Student: The surface this minibinder covers is a patch of strands, loops and a little helix on a putative NUDIX hydrolase, possibly one domain of it.

The target sequence is MSVKNFVRVIIQNEKGELLVIFEKKWNCWVFPGGKIEPNEAPLEAAKREAFEETNLVIEDLEIVAEKVFSGKNQSCIGYLVKVNRYSGEVKNKELEKIADIKFKQIDYEFAVNRLFYAIEF

The starting binder is MLEFEVEPNVELMLFFRDDGTVRVTLAAEKDTRSVTLPRNKKRTVTLTLSVGSFTFTVVDEDTLRLKTPSGKTFTFTFDDDDIHFEVY

How should I read the outcomes?

Tutor: Every structure and change in binding here is computed, not measured. Each trial alters the working design, the best so far, and is compared with it. The starting binder has no reliably predicted position on the target.

Student: What does His84Tyr do, in the binder's ninth strand?

Tutor: It is expected to make a stronger binder, and it enters the working design. A definite complex emerges, with Tyr84 against the target's Ser70. The larger ring may help settle this strand, though there are no reliable earlier contacts to compare.

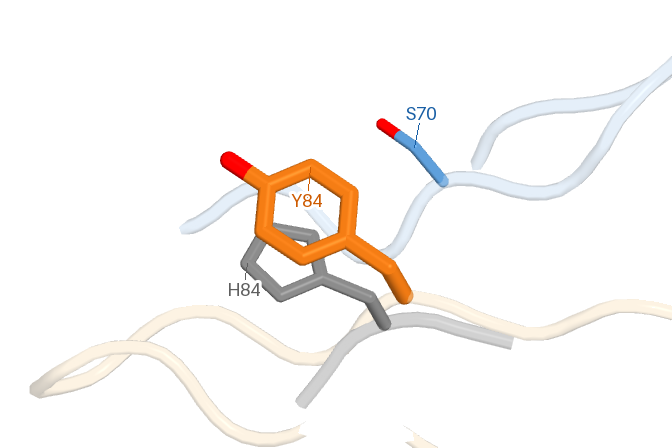
His84Tyr beside target Ser70, with the old side chain gray, the new one orange and target residues blue. Only one of the repeated predictions is pictured each time, with dashes for its possible hydrogen bonds; some don't hold up in repeat predictions, and the text doesn't count them.

Student: And Glu11Trp+Phe85Leu, in the second and ninth strands?

Tutor: Predicted binding is weaker, and the placement becomes uncertain. Glu11 had salt bridges to the target's Lys25 and Lys35, while Phe85 lay against its Met1, Phe69, Ser70, Gly71 and Gln74. Losing either the charge or the ring could be responsible.

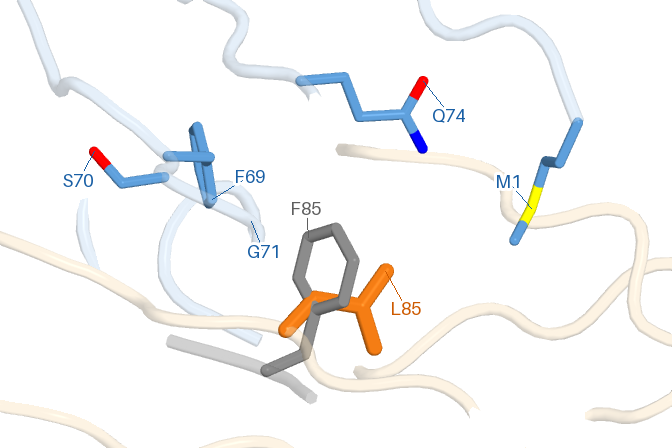
Phe85Leu with target Met1, Phe69, Ser70, Gly71 and Gln74.

Student: What about Met1Ile, at the binder's tip?

Tutor: A weaker binder is expected, with no dependable docking. Methionine touched the target's Arg8 and Val30 and made a backbone hydrogen bond with its Leu115. Branched isoleucine may fit less well than that flexible chain.

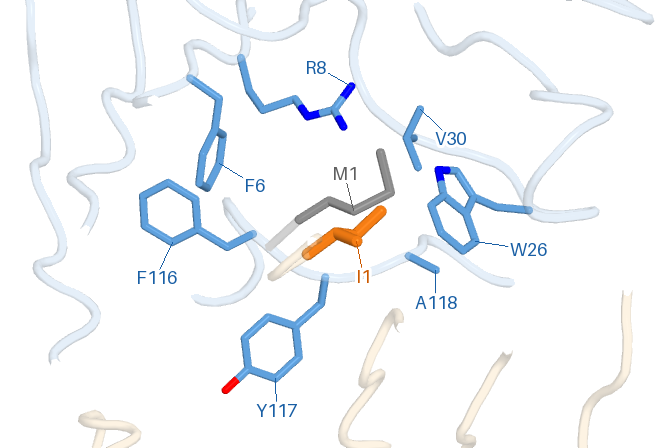
Met1Ile near target Arg8, Val30 and Phe116.

Student: Thr32Asn, in the fourth strand?

Tutor: Binding is predicted to be about the same, so Thr32 stays. Threonine grazed the target's Lys25, and asparagine hydrogen-bonds to that residue's backbone. Packing lost near the start of the binder may offset the gain.

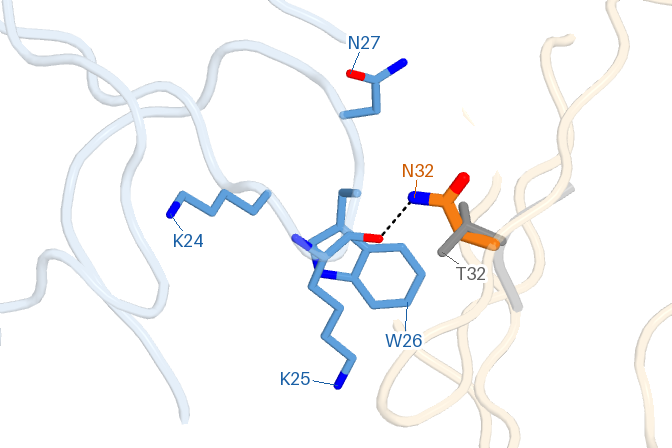
Thr32Asn near target Lys25 and Trp26.

Student: How does Phe85Asn fare?

Tutor: It is expected to be a weaker binder, and no trustworthy complex forms. Small, polar asparagine probably cannot replace the ring lying along the target from Phe69 to Gly71.

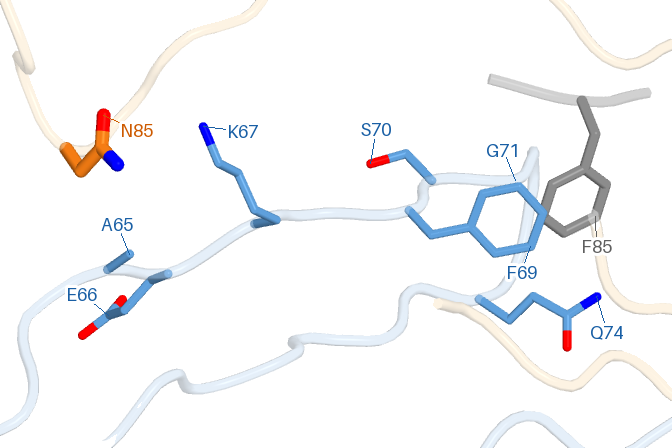
Phe85Asn laid onto the earlier design's pose, near target Phe69, Ser70 and Gln74.

Student: And Glu11Val?

Tutor: The prediction is a weaker binder whose position is unresolved. Valine cannot form glutamate's salt bridges with the target's Lys25 and Lys35, and may be too short to rest on its Trp26.

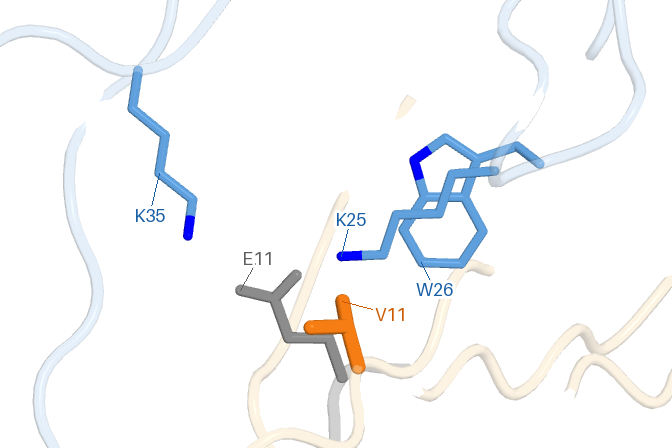
Glu11Val with target Lys25, Trp26 and Lys35.

Student: What happens with Phe15Gln, in the second strand?

Tutor: This is expected to be a much stronger binder, and it becomes the working design. Phenylalanine touched the target's Cys28, Tyr117 and Ala118; glutamine keeps only Ala118. However, the binder's Phe16 gains a backbone hydrogen bond to Ala118, its Leu2 reaches target Phe6, and its Glu3 pairs with target Lys25. Some other contacts go, but shedding the ring may let the binder seat better.

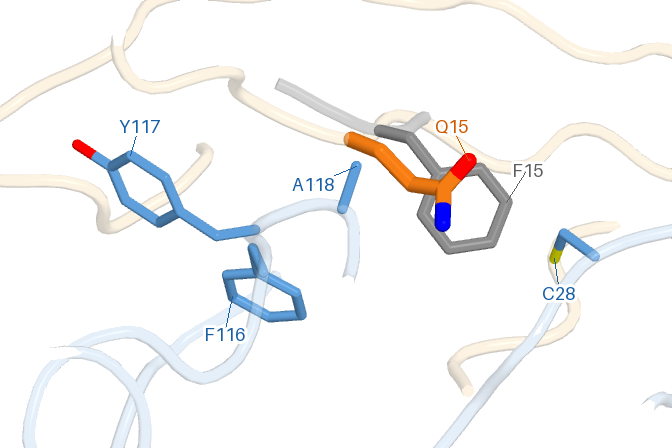
Phe15Gln with target Cys28, Tyr117 and Ala118.

Student: What about Phe85Trp?

Tutor: It comes out as a weaker binder in the prediction. Tryptophan keeps phenylalanine's contacts, adding target Val3 and a backbone bond to Lys72. Yet the binder's Leu2, Glu3 and Phe4 lose contacts, so the larger ring may gain locally at a cost elsewhere.

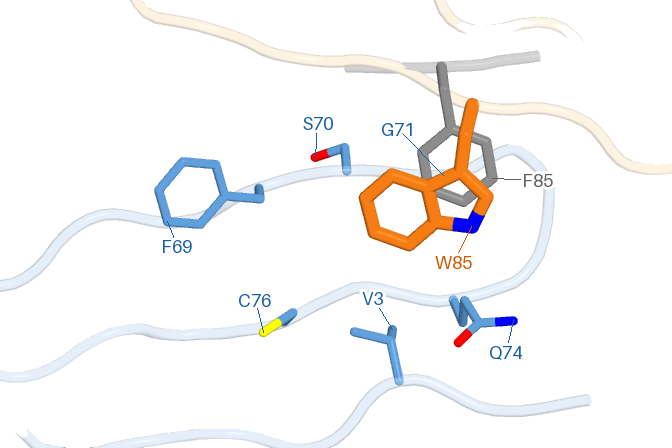
Phe85Trp with target Val3, Phe69, Ser70 and Gln74.

Student: And Phe85His?

Tutor: A much weaker binder is expected, with no credible placement. Histidine is aromatic but smaller and more polar, which suggests that the patch around the target's Phe69 needs a broad hydrophobic face.

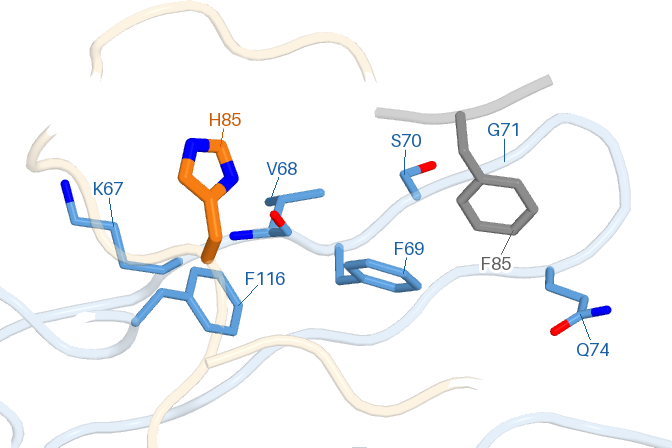
Phe85His laid onto the earlier design's pose, near target Phe69, Ser70 and Gln74.

Student: Phe16Ile+Ile83His, in the second and ninth strands?

Tutor: Together they are predicted to bind much more weakly, and the binder shifts. Phe16 had backbone bonds to the target's Phe116 and Ala118, whereas isoleucine only brushes Tyr117. His83 still touches target Phe69 but loses Ile83's backbone bonds to Val68 and Ser70 and its packing on Phe116. Both strands lose their pairing, so neither change can be singled out.

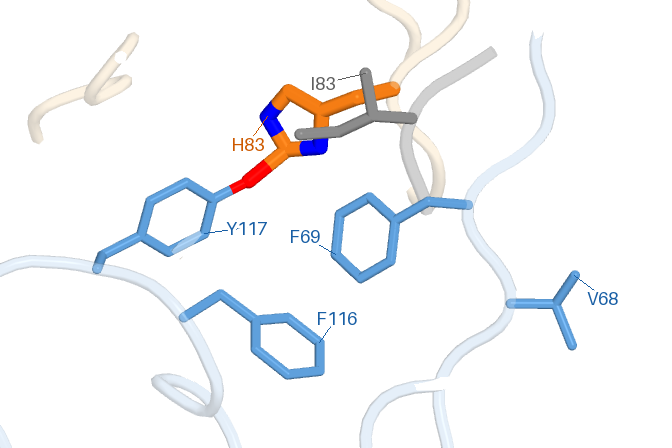
Ile83His with target Val68, Phe69 and Phe116.

Student: What does Asp18Arg+Phe85Trp give?

Tutor: The pair is expected to be a stronger binder, and both changes carry forward. In its loop, Arg18 trades aspartate's salt bridge with target Arg114 for one with Asp107, stays against Phe110 and adds a backbone hydrogen bond to Glu120. Trp85 simply keeps phenylalanine's contacts. Since tryptophan alone is unfavorable in the same design, arginine probably drives the gain, alone or in combination.

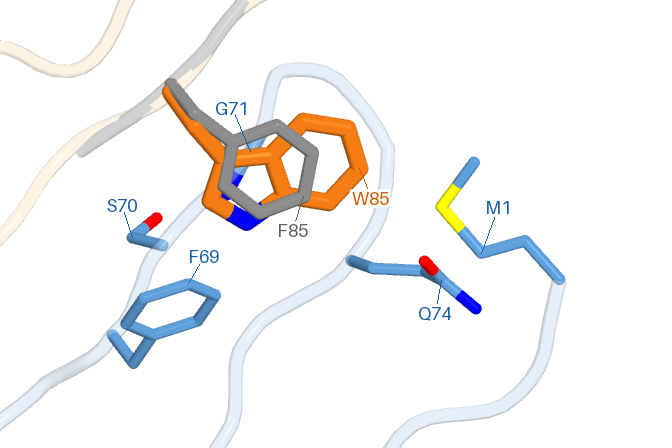
Phe85Trp with target Phe69, Ser70, Gly71 and Gln74.

Student: And Glu3Pro+Asp82Leu, in the opening loop and ninth strand?

Tutor: Expect a much weaker binder that cannot be placed reliably. Glu3 formed salt bridges with the target's Lys25 and Lys35, and Asp82 hydrogen-bonded to the backbone of its Val68. Both acids are gone and proline restricts the loop, but these effects cannot be separated.

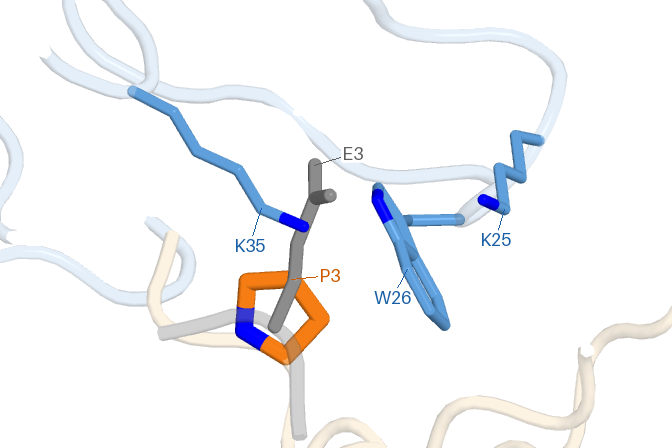
Glu3Pro with target Lys25, Trp26 and Lys35.

Student: How about Glu11Asp?

Tutor: It is expected to be a much weaker binder. Aspartate keeps the salt bridge to target Lys25 and the contact with Trp26, so local contacts do not explain this. Farther off, the binder's Phe16 loses its hold on target Phe116; perhaps the shorter chain pulls the strand out of position.

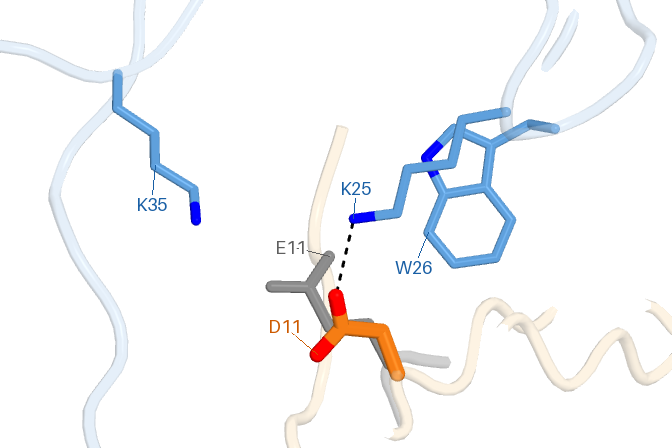
Glu11Asp with target Lys25, Trp26 and Lys35.

Student: And Glu11Lys?

Tutor: Predicted binding is again much weaker. Lysine still touches the target's Trp26, but the salt bridge gives way to a positive charge beside its Lys25 and Lys35, making repulsion likely. Taken with valine and aspartate, this suggests that both glutamate's charge and its length matter.

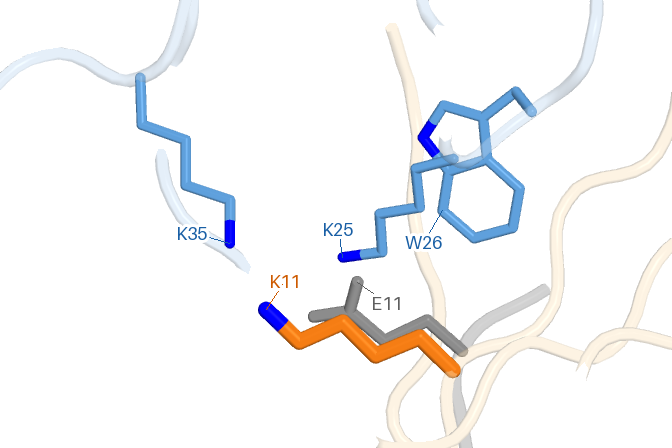
Glu11Lys with target Lys25, Trp26 and Lys35.

Student: What about Asp81Tyr, in the loop before the ninth strand?

Tutor: That design is expected to be a weaker binder. Aspartate touched target Tyr117 and formed a salt bridge with Lys67. Tyrosine reaches Asn113 and Arg114 instead, while the binder's Asp82 takes over the bridge. The cost may lie elsewhere, as its Glu3 and Arg17 lose bridges to target Lys25 and Glu120.

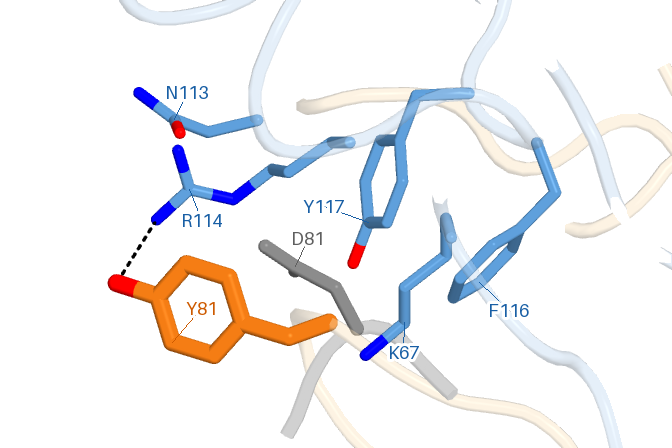
Asp81Tyr with target Lys67, Asn113, Arg114 and Tyr117.

Student: And Phe16Leu?

Tutor: A much weaker binder is predicted. Leucine retains target Tyr117 but loses the packing on Phe116 and the backbone bonds to Phe116 and Ala118. Isoleucine loses these too, so the ring plausibly holds the backbone where it can pair.

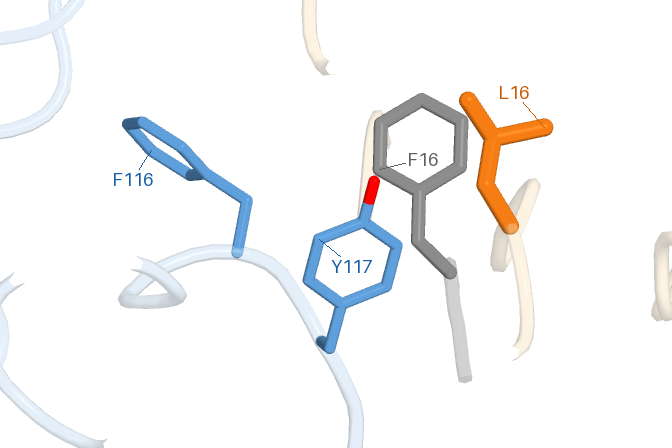
Phe16Leu with target Phe116 and Tyr117.

Student: What does Phe76Met do, in the eighth strand?

Tutor: It is expected to make a weaker binder. Phenylalanine rested against the target's Phe69, whereas methionine makes no lasting contact, and salt bridges rearrange elsewhere. A flexible chain seems a poor substitute for ring-to-ring packing.

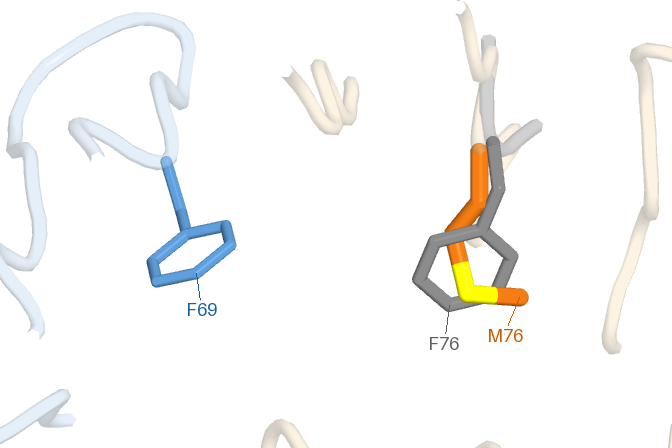
Phe76Met beside target Phe69.

Student: And Met1Gly+Ser34Glu, at the tip and in the fourth strand?

Tutor: The expected result is a weaker binder. Glycine gives up methionine's contacts with target Arg8 and Val30, only skimming Leu115 and Phe116. Glu34 grazes target Trp26 and Asn27, where serine had no steady partner. Lost packing at the tip is plausible, but neither change is tested alone.

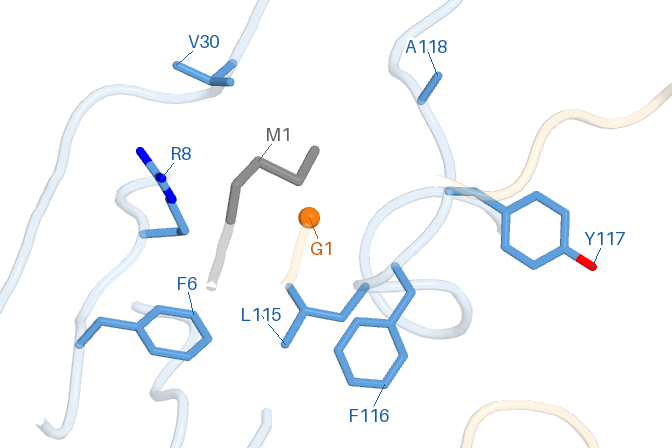
Met1Gly near target Arg8, Val30, Leu115 and Phe116.

Student: Which design is best overall?

Tutor: The one carrying Phe15Gln+Asp18Arg+His84Tyr+Phe85Trp. It has a confidently modelled interface and is expected to be a much stronger binder than the start.

Its sequence is MLEFEVEPNVELMLQFRRDGTVRVTLAAEKDTRSVTLPRNKKRTVTLTLSVGSFTFTVVDEDTLRLKTPSGKTFTFTFDDDDIYWEVY

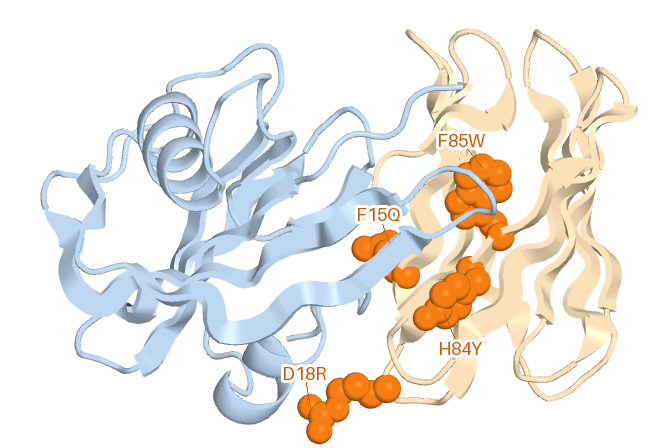
The final complex, with the target pale blue, the binder pale orange and side chains that differ from the start as orange spheres.

Student: So what does this target want from a binder?

Tutor: The predictions favor backbone pairing supported by hydrophobic side chains. The binder's Ile83 and Trp85 pair along target Val68 to Ser70, with Tyr84 packed alongside and Phe76 against target Phe69. Position 85 suits a large hydrophobic ring, though tryptophan shows no advantage by itself. Binder Phe16 pairs with target Phe116 and Ala118, and its neighbor at 15 does better as glutamine than phenylalanine.

They also favor matched charges: the binder's Glu11 and probably Glu3 toward the lysines around target Trp26, Asp81 toward target Lys67, and Arg18 toward target Asp107. Methionine is preferred at the binder's tip. They disfavor small or polar side chains at binder position 85, losing the ring at 16 or 76, shortening, neutralizing or reversing the charged side chain at 11, and adding local contacts at the expense of the wider interface.